# Substitutions in a minibinder against a bacterial Fe2OG dioxygenase domain-containing protein

The target is a bacterial Fe2OG dioxygenase domain-containing protein.

Target sequence: MNEIQSNRESSEPGVPTETNDALSSVKLFKPGVPNRQFNELMRVFPHSHFVKLFQEDFRFYRTTFWYPLDRQPENIFESIAISLKPLASPSPNVIGVEWWFSVLVTNETPQWILPCHFDRDDMAVAEKDLARVHHPDRASVLFLNAVPYGELVVTDQVLTEKGTRPKQPKEMHFIRPAKNLYTVFPGYMYHGVIGRMWRPMKNTKLRIAMAVNWWTAQPAATYLNDSRECMRLFRLDAKPMSP

Starting binder sequence: MYTLIFNFHDLKSFKEEIERIKRYLYQQFKGDFTAEITELGKGRLKIRFDFDEENKEKVDKLLDKIIFIILKILFEK

Backbone model:
Amino acid sequence: MNEIQSNRESSEPGVPTETNDALSSVKLFKPGVPNRQFNELMRVFPHSHFVKLFQEDFRFYRTTFWYPLDRQPENIFESIAISLKPLASPSPNVIGVEWWFSVLVTNETPQWILPCHFDRDDMAVAEKDLARVHHPDRASVLFLNAVPYGELVVTDQVLTEKGTRPKQPKEMHFIRPAKNLYTVFPGYMYHGVIGRMWRPMKNTKLRIAMAVNWWTAQPAATYLNDSRECMRLFRLDAKPMSP
Amino acid sequence: MYTLIFNFHDLKSFKEEIERIKRYLYQQFKGDFTAEITELGKGRLKIRFDFDEENKEKVDKLLDKIIFIILKILFEK
Repeated sequence: MNEIQSNRESSEPGVPTETNDALSSVKLFKPGVPNRQFNELMRVFPHSHFVKLFQEDFRFYRTTFWYPLDRQPENIFESIAISLKPLASPSPNVIGVEWWFSVLVTNETPQWILPCHFDRDDMAVAEKDLARVHHPDRASVLFLNAVPYGELVVTDQVLTEKGTRPKQPKEMHFIRPAKNLYTVFPGYMYHGVIGRMWRPMKNTKLRIAMAVNWWTAQPAATYLNDSRECMRLFRLDAKPMSP
Repeated sequence: MYTLIFNFHDLKSFKEEIERIKRYLYQQFKGDFTAEITELGKGRLKIRFDFDEENKEKVDKLLDKIIFIILKILFEK
């Protein structure tokens, strides 16, 4: 109830109660974007195209894209980021988004498909200044499909000078992927993707999500590209966007 | 104490699943720890584990298994 919101950003005055859970900052929205916009995304980048790119080189999905929010959107992905902004409720100091596709396959459960980690700016590591580790203002995920596995796990653990604390999570949130489900959480939180029961994969069935990190400064990331290059890099047809 | 929050966004009653989870936990742990299971609203289930500190290492070793069994019960219908 308190953590599941739909279309509350328009004019509806519903407010969360003070009886929220300890991790009330993990929020879920369904639909994430308007259904017409979600359908356009899936038309531009259908599941079969993800499968094709994954078969050619699954490392394509390590590439991330930078979209400065002071520029009008020029493609469907940038338009989606604009639509997600009211739900993400980023701080006023956010200047842009780093976005990418998280594409995962699993043949085995139980196990971590993507081990828990912190999202962080690599600049602190390169400068040997770990005291200046930067996290996004908000981390967020728009799920593109429902699969029987691949829950996003978000914990109450944070990165400190002494490492990850608390060493064992006191609270864990498990979010089942679903079509056009958007989840948002503070960018400093420890998170990962967990598998479930092993199942043979007869067809290439991918867990596909669009990750969107909200930054107060452009991160120093190894494979960061201008968001306008995504259509070329993903071999997609350019489409004029609705107004 | 550990808190697990499972977020489903479908309209769903968890009554049968809660009973199966309770039976599994009773079989595994009996009186070594307790679990409180609460439906938080449509699509959300909260499970809280309480245990004596002397049992923490045992619980930590089994936590992943417990999570995977609960996920199986909640998803597999």

All structures and binding outcomes here are computational predictions, and none has been measured.

## R44K

The predicted effect of R44K on binding is neutral. Neither arginine nor lysine at this position in the binder's third strand makes a lasting contact with the target, and the positive charge is preserved. The starting sequence remains the working design.

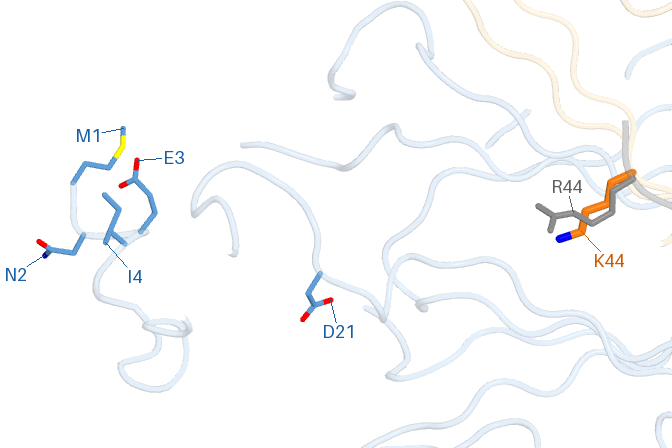
R44K with target M1, N2, E3, I4 and D21, showing the old side chain in gray, the new one in orange and target residues in blue. Dashes in these pictures mark polar contacts in a single prediction; the text counts only contacts that most of the models share.

## F6E and F75L

Put simply, F6E with F75L is predicted to make the binder stick far less tightly. Beforehand, F6 in its first strand rests against target F174, and F75 in its second helix against target P148, R176 and R196. The variant cannot be placed reliably on the target, so its contacts are unknown. Putting a charge beside an aromatic ring may be costly, as may shrinking F75. Both substitutions are dropped.

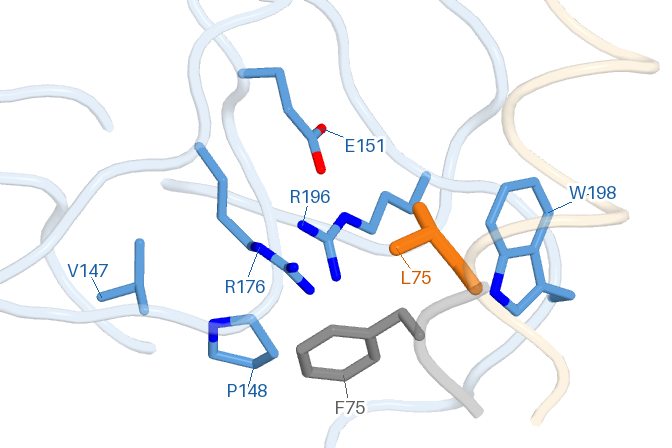
F75L with target P148, E151, R176 and R196.

## F75Y

With F75Y, the result is a tighter predicted binder than the working design. The ring stays against target P148 and R176, gives up R196, and now touches Y149 and E151. Tyrosine adds a hydroxyl group, and its hydrogen bonds to target E151 and the Y149 backbone plausibly explain the gain. F75Y is carried forward.

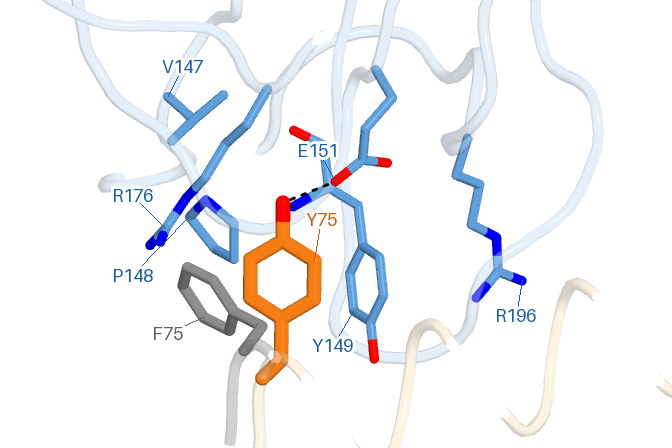
F75Y with target P148, Y149, E151 and R176.

## F8L and R44N

The combined effect of F8L and R44N on computed binding is neutral. Leucine in the first strand touches target R176 as phenylalanine did, while binder position 44 still has no stable partner. Elsewhere, binder L74 gains a backbone hydrogen bond to target R176, and binder N7 loses a hydrogen bond to the target F174 backbone. Neither substitution is kept.

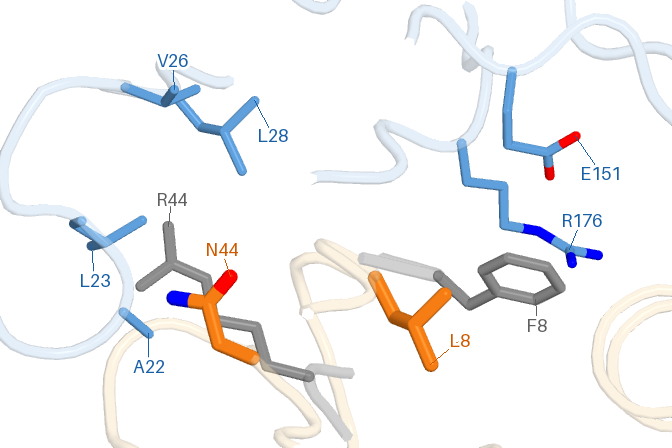
F8L and R44N with target L23, V26, L28 and R176.

## F6H and H9W

In short, F6H with H9W is expected to loosen the binder's hold greatly. The contacts of these first-strand residues do not explain why: H6 still meets target F174, and W9 keeps target L181 while adding K30. Histidine may be too polar to replace F6, or tryptophan too bulky at position 9. The working design is unchanged.

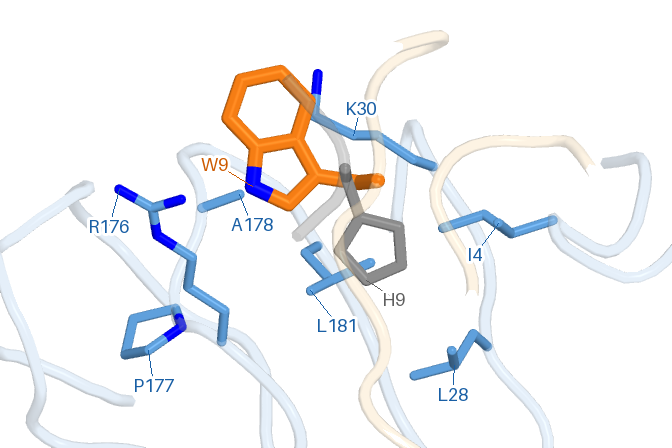
H9W with target L28, K30, A178 and L181.

## N7I and F68H

The variant carrying N7I and F68H is modelled as a tighter binder than the working design. The pose shifts, sliding the first strand two residues along its partner strand in the target. Binder N7 lay against target L28 and I175, with backbone hydrogen bonds to F174 and R176. I7 instead lies against target E171 and H173 and pairs with M172 and F174. Binder I5 now pairs with target K170, while binder F6 and F8 reach target M172 and F174, respectively.

In the second helix, F68 covered target P110, Q111, W112 and I194, whereas H68 only grazes R196. Isoleucine favors strands and may stabilize the new alignment, but neither substitution can be credited alone. Both join the working design.

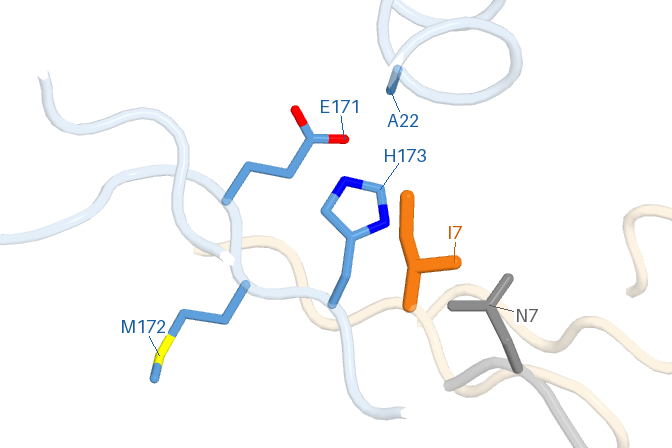
N7I with target E171, M172 and H173, with the old binder laid onto the new pose.

## T3R and L71F

The effect of T3R and L71F on predicted binding is negative. First-strand position 3 only brushes target K170 with either side chain. In the second helix, L71 nestles among target E151, F174, I194 and R196, but F71 retains only E151 and F174. This suggests that a rigid ring fits the site less well than leucine, although T3R may contribute. Both are discarded.

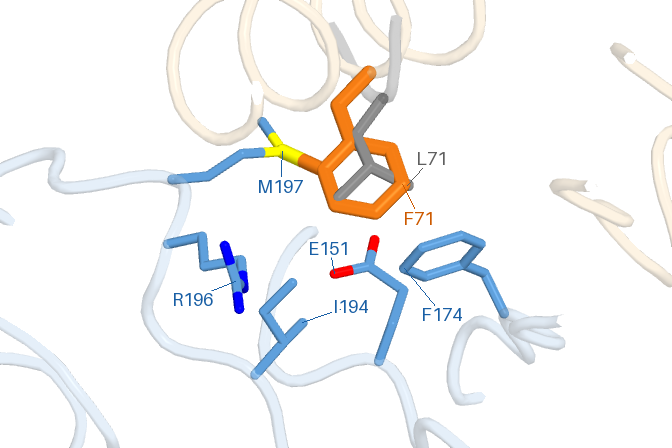
L71F with target E151, F174, I194 and R196.

## F8M

Put simply, F8M leaves the binder predicted to stick about as before. Methionine lies against target F174 just as phenylalanine does, so a flexible nonpolar side chain seems able to stand in for the ring. The working design retains F8.

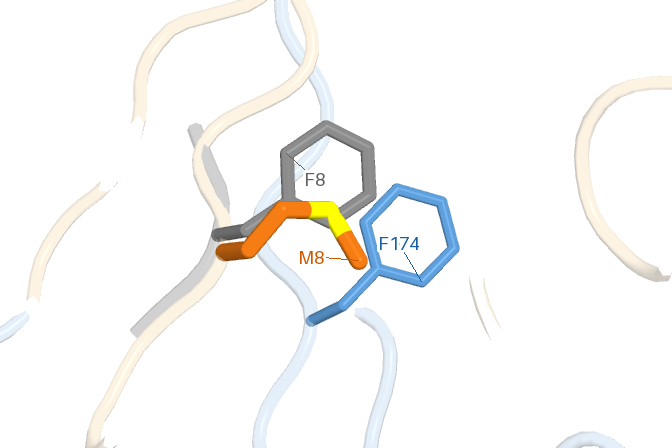
F8M with target F174.

## Y2T and I7W

Y2T and I7W together give a looser predicted binder than the working design. Binder Y2 formed a hydrogen bond to the target P169 backbone, which T2 lacks. W7 preserves the contacts of I7, reaches target D21 and adds a hydrogen bond to E171, while the pose shifts. Extra contacts do not guarantee improvement: the lost bond or the cost of accommodating tryptophan may outweigh them. Neither substitution is kept.

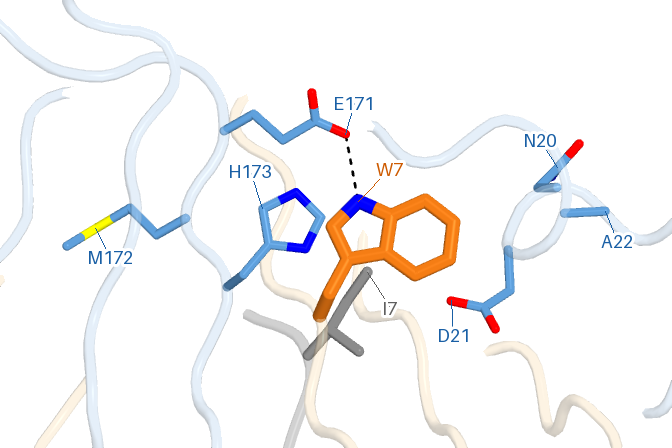
I7W with target D21, E171, M172 and H173.

## I7V and F8W

The modelled effect of I7V and F8W on binding is strongly negative. V7 keeps the backbone pairing and target H173 but trades target E171 for L23, and W8 still touches target F174. The pose shifts, bringing binder D60 and L63 against target Q168 and P169, while binder Y75 loses a backbone hydrogen bond to target R176. Shrinking one side chain and enlarging its neighbor may seat the strand poorly, though the contacts hardly explain so large a loss. The working design stands.

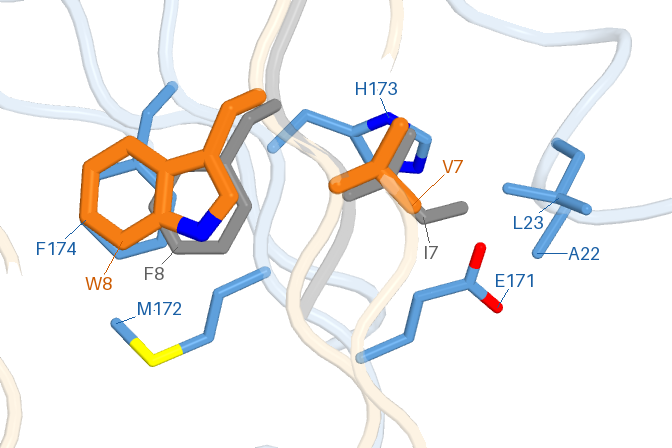
I7V and F8W with target L23, E171, H173 and F174.

## K72D

In plain terms, K72D is predicted to make the binder stick more tightly. Lysine at this second-helix position has no lasting target contact, whereas aspartate forms salt bridges with target R196 and R199. Replacing a positive charge with a negative one beside these arginines probably accounts for the gain. K72D is carried forward.

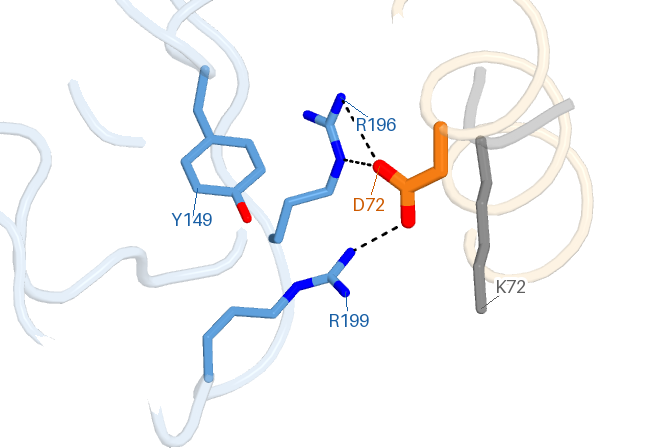
K72D with target Y149, R196 and R199.

## Y2H and L63R

Here the substitutions are Y2H and L63R, and the result is a tighter computed binder than the working design. Binder position 2 is by now disengaged, whether tyrosine or histidine. L63 in the second helix also had no stable partner, but the long, polar R63 forms a hydrogen bond to target Q168 and rests on P169. That makes L63R the likelier contributor, although the pose shifts and neither change is tested alone. Both are kept.

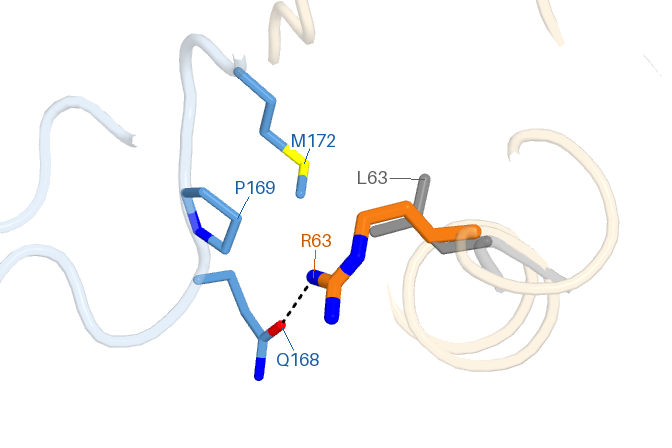
L63R with target Q168, P169 and M172, with the old binder laid onto the new pose.

## R44Y and R48M

The predicted effect of R44Y and R48M on binding is negative. In the current pose, binder R44 forms a salt bridge with target D21, while Y44 touches target L23 instead. Position 48, also in the third strand, stays out of steady contact. Earlier replacements of R44 were tolerated when it had no partner, so the lost bridge may matter, but so may removing two positive charges together. Both arginines stay.

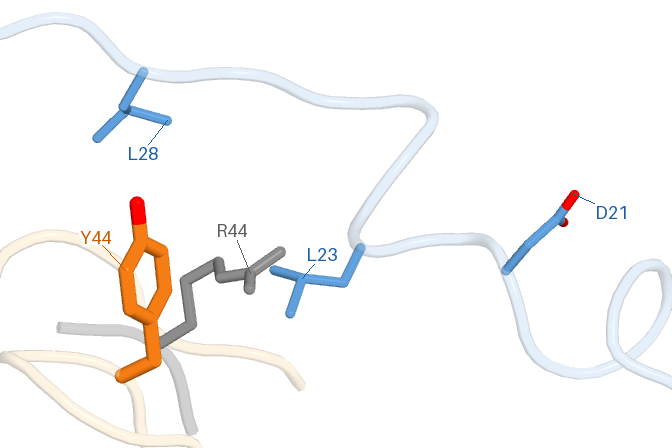
R44Y with target D21, L23 and L28.

## E39Y and E76Q

Put simply, E39Y with E76Q leaves the expected grip about the same. E39 in the binder's second strand pairs through its backbone with target N7 and E9 and forms a salt bridge with target R8. Y39 holds none of these contacts, which suggests they contribute little or are uncertainly modelled. Second-helix position 76 only skims target R176 and R199 either way. Neither substitution is adopted.

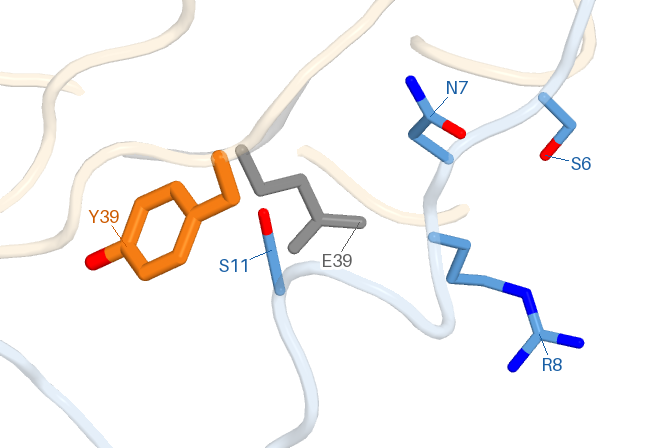
E39Y with target S6, N7, R8 and S11.

## I37F

With I37F, the variant is predicted to bind about as tightly as the working design. Binder I37, in the second strand, makes backbone hydrogen bonds with target Q5 and N7. With F37 the pose shifts and these disappear, as does the bridge from binder R44 to target D21. Neither interaction therefore appears essential. I37 stays.

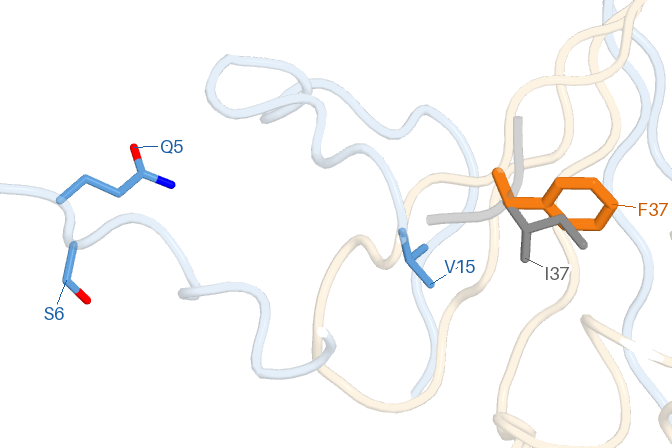
I37F with target Q5, S6 and V15.

## The final design

The best design carries Y2H, N7I, L63R, F68H, K72D and F75Y. It is predicted to bind far better than the starting design, and its interface is modelled with confidence.

Final binder sequence: MHTLIFIFHDLKSFKEEIERIKRYLYQQFKGDFTAEITELGKGRLKIRFDFDEENKEKVDKLRDKIIHIILDILYEK

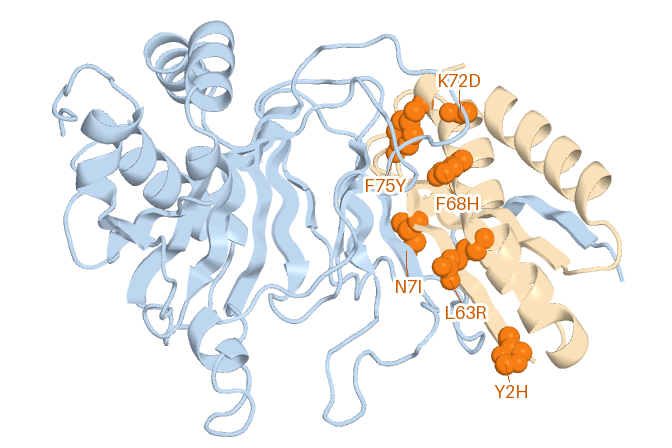
The final complex, with the target in pale blue, the binder in pale orange and side chains that differ from the start as orange spheres.

## What this target wants from a binder

The predictions favor a strand paired with target K170 to F174, here through the backbones of binder I5, I7 and H9. They favor isoleucine at position 7, phenylalanine at 6 against target M172 and F174, and phenylalanine or methionine at 8.

Along the second helix, they favor leucine at 71 beside target F174, a negative charge at 72 facing target R196, and tyrosine at 75 near target R176, although the tyrosine's earlier hydrogen bonds are absent from the final model. Binder R63 reaches target Q168, and binder H68 ends up against target I194 and R196 with a hydrogen bond to the G195 backbone, but each arrived with a second substitution.

The predictions argue against polar residues at binder position 6, tryptophan at 7 through 9, phenylalanine at 71, and replacing R44 and R48 together, though all these warnings come from paired changes. The second strand's contacts with the target's N-terminus appear less important, since several can be lost with little change in predicted binding.